Side-chain swaps in a nanobody against a rhodanese domain-containing protein

The target was a rhodanese domain-containing protein from Oceanidesulfovibrio.

Target sequence: MNEKTQQFVETMKKNAANLQAPDYYGEFGETLDKPSHQPDVERTPPRTLKPLLDDTVVIDVQESGSEKVKGAVSVNPKNYDWLIGQKQENHYVVVDDQPGESRAEVVAQHMISRNFPFVTILEGGISAWKDAGFATEAR

Starting nanobody, numbered sequentially along the chain: EVQLVESGGGLVQAGGSLGLSCSASGLTSGILLSGWYRQAPGKQREFVARIWGNGRINYADTVKGRFTISRDNAKNTVYLQMNSLKPEDTAVYYCSSVYEGSDRYWGQGTLVTVSS

All structures and binding changes described here came from computed predictions, not from measurements.

The first candidate, Gly30→Ser/Asp103→Asn, declined in predicted affinity relative to its parent, the starting nanobody, and was set aside. The binder's Gly30 in CDR1 had made no steady contact, and Asp103 in CDR3 had only grazed the target's Pro51. The candidate could not be placed on the target with confidence, a result those sparse contacts did not explain.

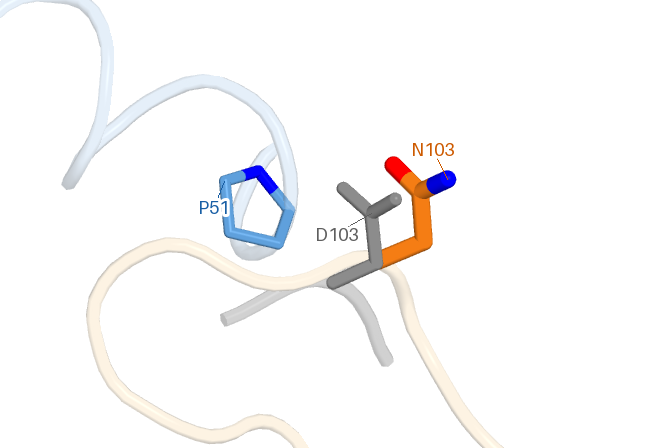
Asp103→Asn beside the target's Pro51, with the old side chain in gray, the new one in orange and target residues in blue. Only one of the repeated predictions is pictured each time, with dashes for its possible hydrogen bonds; a bond that most other predictions lack is treated as absent in the text.

Against the parent, Leu33→Gly/Arg56→Pro lost on predicted affinity. Leu33 in CDR1 had rested against the target's Leu52 and Asp55, and Arg56 in CDR2 against its His91 and Phe118. No reliable binding arrangement emerged. Glycine offers no side chain for packing and proline constrains the backbone, so either swap could have been responsible.

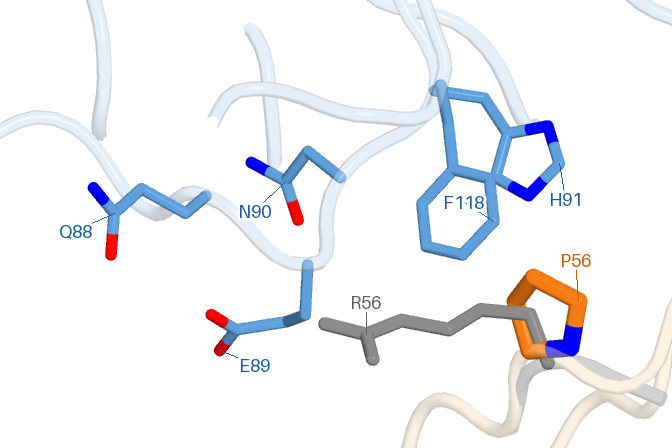
Arg56→Pro, overlaid on the parent's pose, near the target's Glu89, His91 and Phe118.

Arg50→Tyr/Val98→Glu was predicted to make a poorer binder than the parent. Arg50 in CDR2 had formed salt bridges with the target's Glu3 and Asp55, while Val98 in CDR3 had lain against its Pro51 and Leu52. The candidate's position was uncertain. Glutamate plausibly suited that nonpolar patch poorly, since burying a charge without a partner is costly.

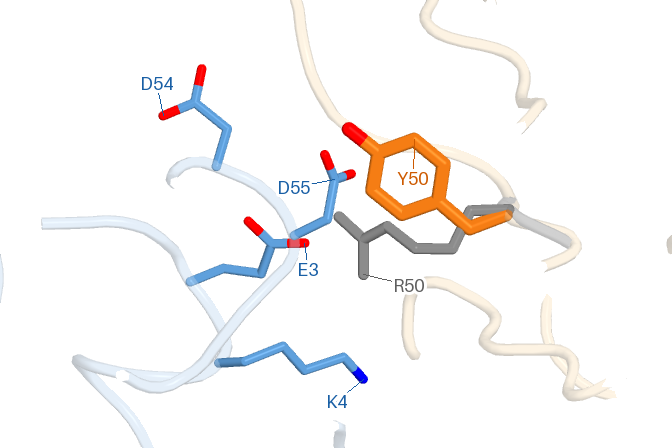
Arg50→Tyr, overlaid on the parent's pose, with the target's Glu3, Lys4, Asp54 and Asp55.

In silico, affinity fell below the parent's with Arg50→His/Trp52→Ser, and no dependable complex was found. Besides giving up the Arg50 salt bridges, this candidate removed a CDR2 tryptophan that had spanned the target's Leu52, Asp55 and His91. Serine is far too small to cover that surface, which may have accounted for the loss.

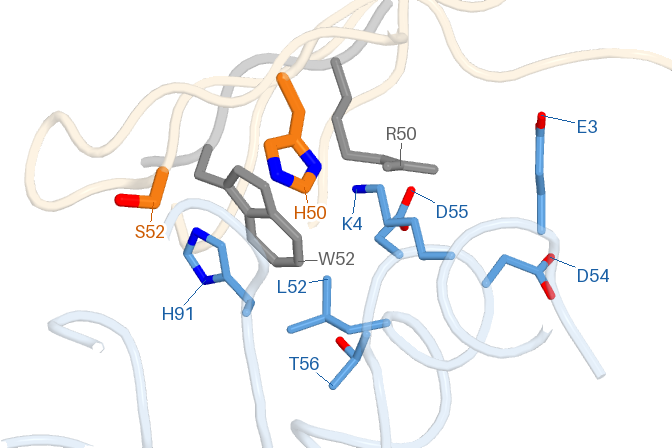
Arg50→His/Trp52→Ser with the target's Glu3, Leu52, Asp55 and His91.

Ser34→Thr/Asn54→Ser lost to the parent on computed affinity. Neither Ser34 in CDR1 nor Asn54 in CDR2 had touched the target consistently, yet the candidate had no well-defined placement. The contacts offered no explanation.

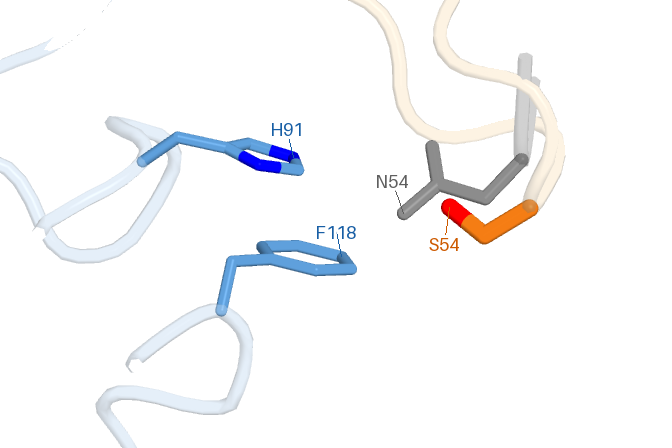
Asn54→Ser near the target's His91 and Phe118.

With Leu33→His/Val98→Pro, the nanobody was expected to bind less well than the parent. Both original side chains had leaned on the target's Leu52, from CDR1 and CDR3 respectively. The new complex was too uncertain to interpret, but a polar ring and a backbone-restricting proline were probably poor substitutes for that aliphatic packing.

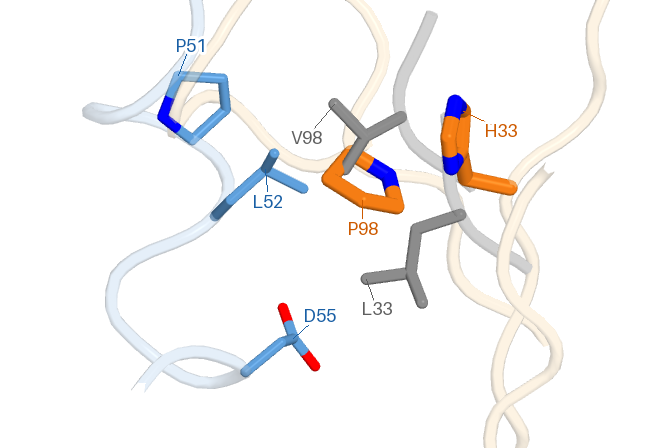
Leu33→His/Val98→Pro, overlaid on the parent's pose, with the target's Pro51, Leu52 and Asp55.

In silico, Arg50→Tyr/Arg56→Ser improved greatly on the parent's affinity. Tyr50 gave up the salt bridges to the target's Glu3 and Asp55 and instead packed against its Lys4 and Asp55. Ser56 kept the contact with Phe118 and hydrogen-bonded to His91, against which arginine had only rested. The gain came even though the binder's framework Glu46 now sat near the like-charged Glu3.

A short hydroxyl side chain may have fitted beside His91 better than a long, flexible cation, though neither swap was tested alone. Tyr50 had also appeared in the losing candidate with Glu98, so its partner swap evidently mattered. This candidate became the parent, carrying Tyr50 and Ser56 forward.

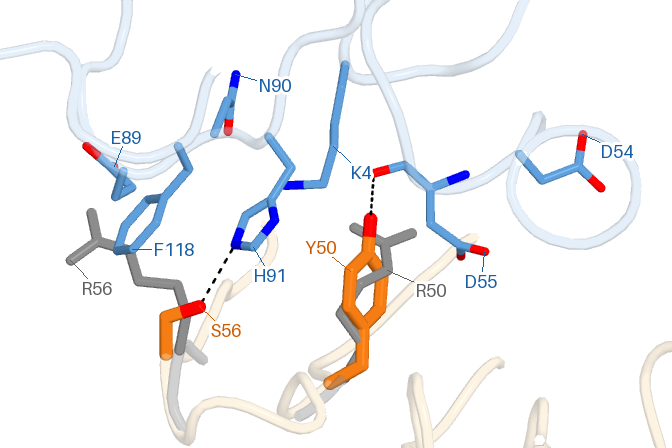
Arg50→Tyr/Arg56→Ser with the target's Lys4, Asp55, His91 and Phe118.

Against this new parent, Leu33→Phe/Asn58→Ser lost heavily on predicted affinity. Asn58 in CDR2 had touched the target's Lys4 and hydrogen-bonded to the backbone of its Glu89, while Leu33 had packed on Leu52 and Asp55. The candidate could not be positioned reliably. Serine may have been too short to reach the Glu89 backbone, or phenylalanine too bulky for leucine's place.

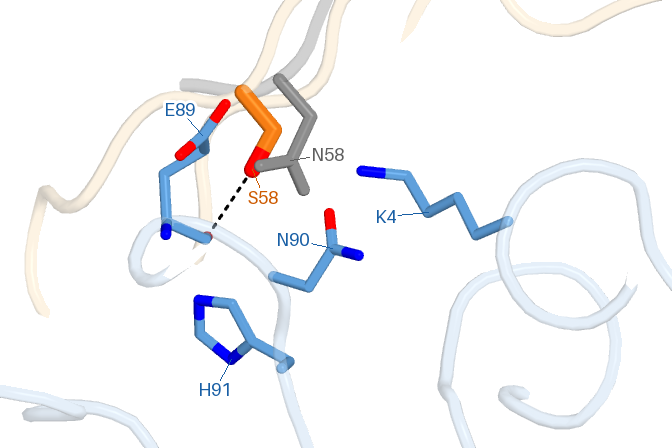
Asn58→Ser with the target's Lys4, Glu89, Asn90 and His91.

Ser56→Pro/Arg104→Leu was predicted to be a far poorer binder than the parent, and it yielded no trustworthy complex. Ser56 had supplied the hydrogen bond to the target's His91. Arg104 in CDR3 had formed a salt bridge with the target's Asp55 and a hydrogen bond to the Pro51 backbone. Neither replacement side chain could make such bonds, so polar anchoring was probably weakened in both loops.

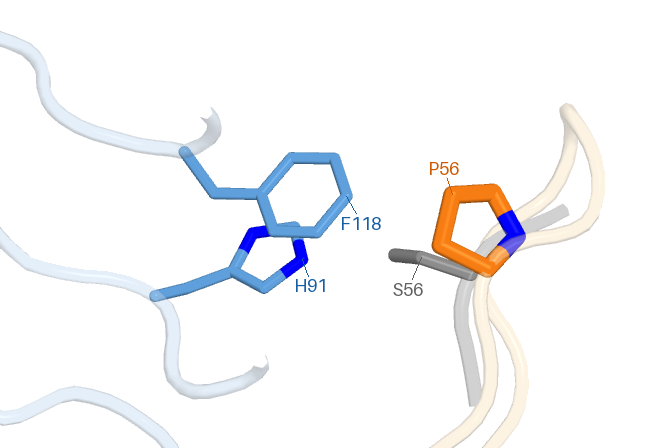
Ser56→Pro, overlaid on the parent's pose, beside the target's His91 and Phe118.

Computed affinity dropped sharply from the parent's with Asn54→Ser/Ser56→Thr. In this parent, Asn54 had brushed the target's His91 and Phe118, whereas Ser54 made no steady contact. Thr56 still lay against Phe118 but lacked the hydrogen bond to His91, and the binder's Asn58 lost its packing on the target's Lys4. Threonine's extra methyl group may have turned the hydroxyl away. However, Ser54 had been in an earlier losing candidate too and could have contributed.

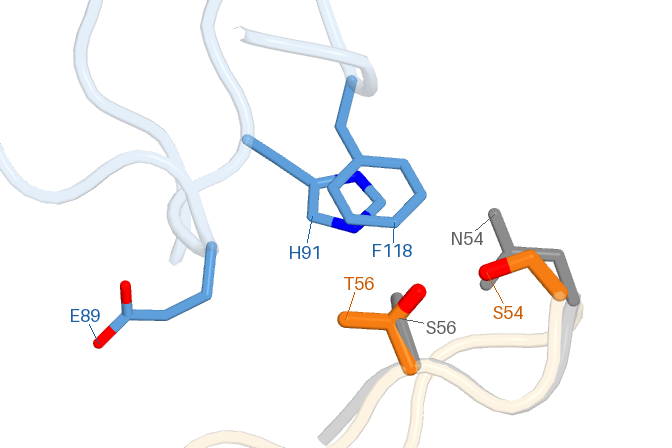
Asn54→Ser/Ser56→Thr with the target's Glu89, His91 and Phe118.

Trp52→Gln/Ser102→Phe lost to the parent by a wide margin on predicted affinity. Glutamine replaced the broad ring that had covered the target's Leu52, Asp55 and His91, while phenylalanine added bulk at a CDR3 position that had scarcely reached its Pro51. With no clear placement to inspect, lost packing and new crowding both remained possible causes.

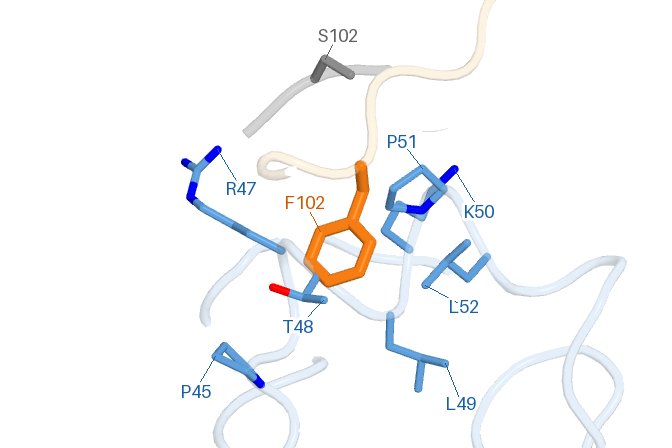
Ser102→Phe, overlaid on the parent's pose, near the target's Thr48, Pro51 and Leu52.

Ser56→Asn/Ser102→Leu was expected to bind much less well than the parent. Asn56 kept the hydrogen bond to the target's His91 and the packing on Phe118, and added a hydrogen bond to the Glu89 backbone. Leu102, like serine, only skimmed the target's Pro51. The binder's Asn58 again lost its packing on the target's Lys4, which suggested that a larger residue at 56 could disturb its neighbor. The contacts explained the size of the drop only in part, but an added hydrogen bond was clearly no guarantee of a better design.

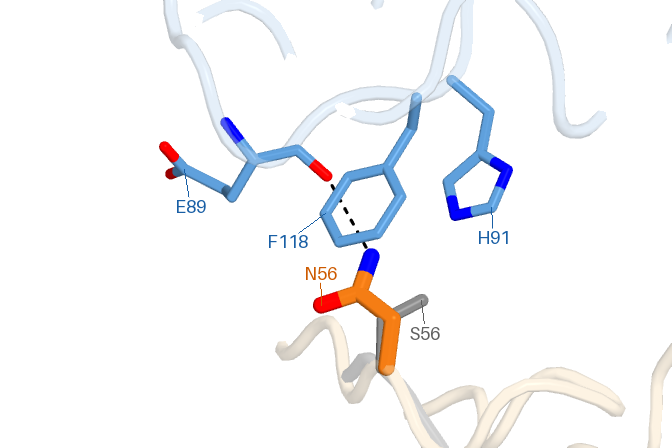
Ser56→Asn with the target's Glu89, His91 and Phe118.

In silico, affinity declined steeply relative to the parent with Trp52→His/Val98→Trp, and the binding arrangement was left unresolved. The swaps shrank the ring lying across the target's Leu52, Asp55 and His91 and greatly enlarged the side chain facing its Pro51 and Leu52. Histidine probably covered too little, or tryptophan demanded too much room in valine's place.

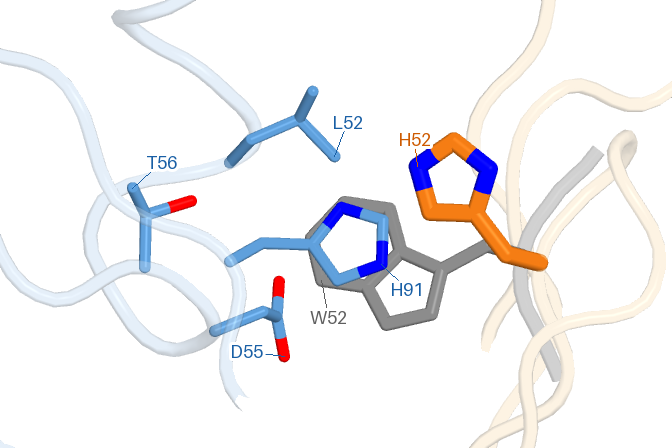
Trp52→His, overlaid on the parent's pose, with the target's Leu52, Asp55, Thr56 and His91.

Against the parent, Ser34→Met/Tyr50→Thr won by a wide margin on predicted affinity. Met34, like serine before it, made no steady contact with the target. Thr50 only lightly touched the target's Lys4 and Asp55, where tyrosine had packed against them, so the swapped residues' own contacts did not explain the gain. The binder's Asn58 did now hydrogen-bond to Lys4 as well. A smaller residue at 50 may have let the surfaces settle together, or methionine may have supported the loop from within the nanobody. This candidate became the parent, with Met34, Thr50 and Ser56.

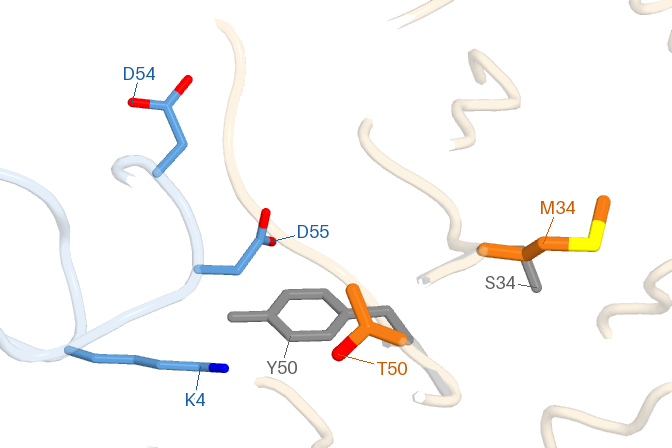
Ser34→Met/Tyr50→Thr with the target's Lys4, Asp54 and Asp55.

Leu33→Gly/Asn58→Phe was predicted to bind far more weakly than that parent and could not be placed with any certainty. Glycine removed the side chain that had met the target's Leu52 and Asp55. Phenylalanine could not reproduce the hydrogen bonds from Asn58 to the target's Lys4 and Glu89 backbone. Either loss might have been enough.

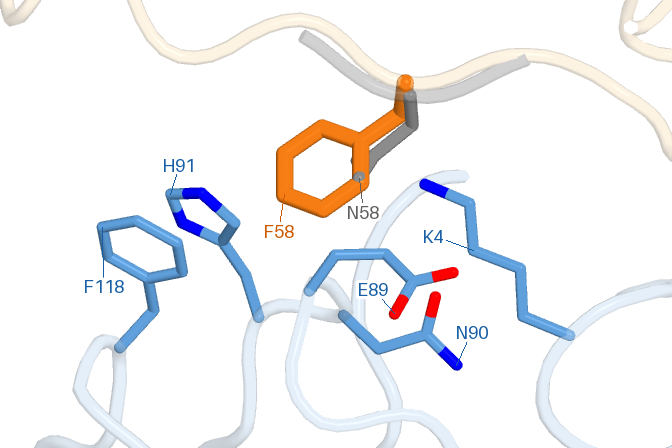
Asn58→Phe, overlaid on the parent's pose, with the target's Lys4, Glu89, Asn90 and His91.

Modelled affinity fell far below the parent's with Leu33→Tyr/Gly101→Val, again without a dependable complex. Gly101 in CDR3 had made no steady target contact, although valine could have restricted the loop's shape. Tyrosine put a large ring where leucine had met the target's Leu52 and Asp55. Glycine, histidine, phenylalanine and tyrosine at 33 had all appeared in losing candidates, suggesting that leucine's size and shape mattered, though each came with a second swap.

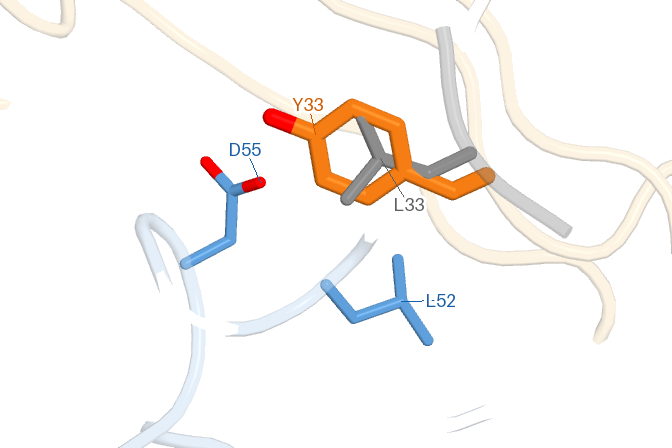
Leu33→Tyr with the target's Leu52 and Asp55.

The best design overall was the Ser34→Met/Tyr50→Thr candidate, which differed from the starting nanobody by Ser34→Met/Arg50→Thr/Arg56→Ser. Its predicted affinity was far above that of the start, and its interface was modelled with confidence.

Final sequence: EVQLVESGGGLVQAGGSLGLSCSASGLTSGILLMGWYRQAPGKQREFVATIWGNGSINYADTVKGRFTISRDNAKNTVYLQMNSLKPEDTAVYYCSSVYEGSDRYWGQGTLVTVSS

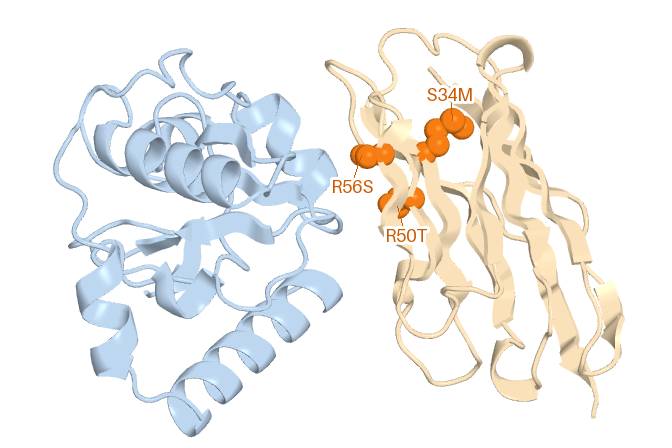
The whole final complex, with the target in pale blue, the binder in pale orange and the side chains that differ from the start as orange spheres.

The predictions favored close nonpolar packing on the target's helical Pro51 and Leu52. The binder's Leu32, Leu33, Trp52 and Val98 all met Leu52, with Val98 also covering Pro51 and Trp52 extending to Asp55 and His91. That suggested keeping a leucine at 33, a broad aromatic ring at 52 and a compact hydrophobic residue at 98. The target's Asp55 took a hydrogen bond from framework Tyr37 and a salt bridge from Arg104, which also bonded to the Pro51 backbone.

Elsewhere the predictions favored small polar side chains: Ser56 against the target's His91 and Phe118, Asn58 between its Lys4 and Glu89 backbone, and Thr50 in place of an arginine whose salt bridges were dispensable. The framework added contacts from Phe47 to the target's Glu3 and Lys4, and salt bridges from Asp61 to its Lys87 and from Lys64 to its Glu89. Like charges remained close, with the binder's Glu46 near Glu3 and its Lys64 near Lys87.

Because the swaps came in pairs, the cautions were inferences. The predictions weighed against resizing or adding charge to the residues around the target's Leu52, placing proline at binder positions 56 or 98, adding bulk at 101 or 102, shortening Asn54, and giving up the hydrogen bonding of Ser56, Asn58 or Arg104.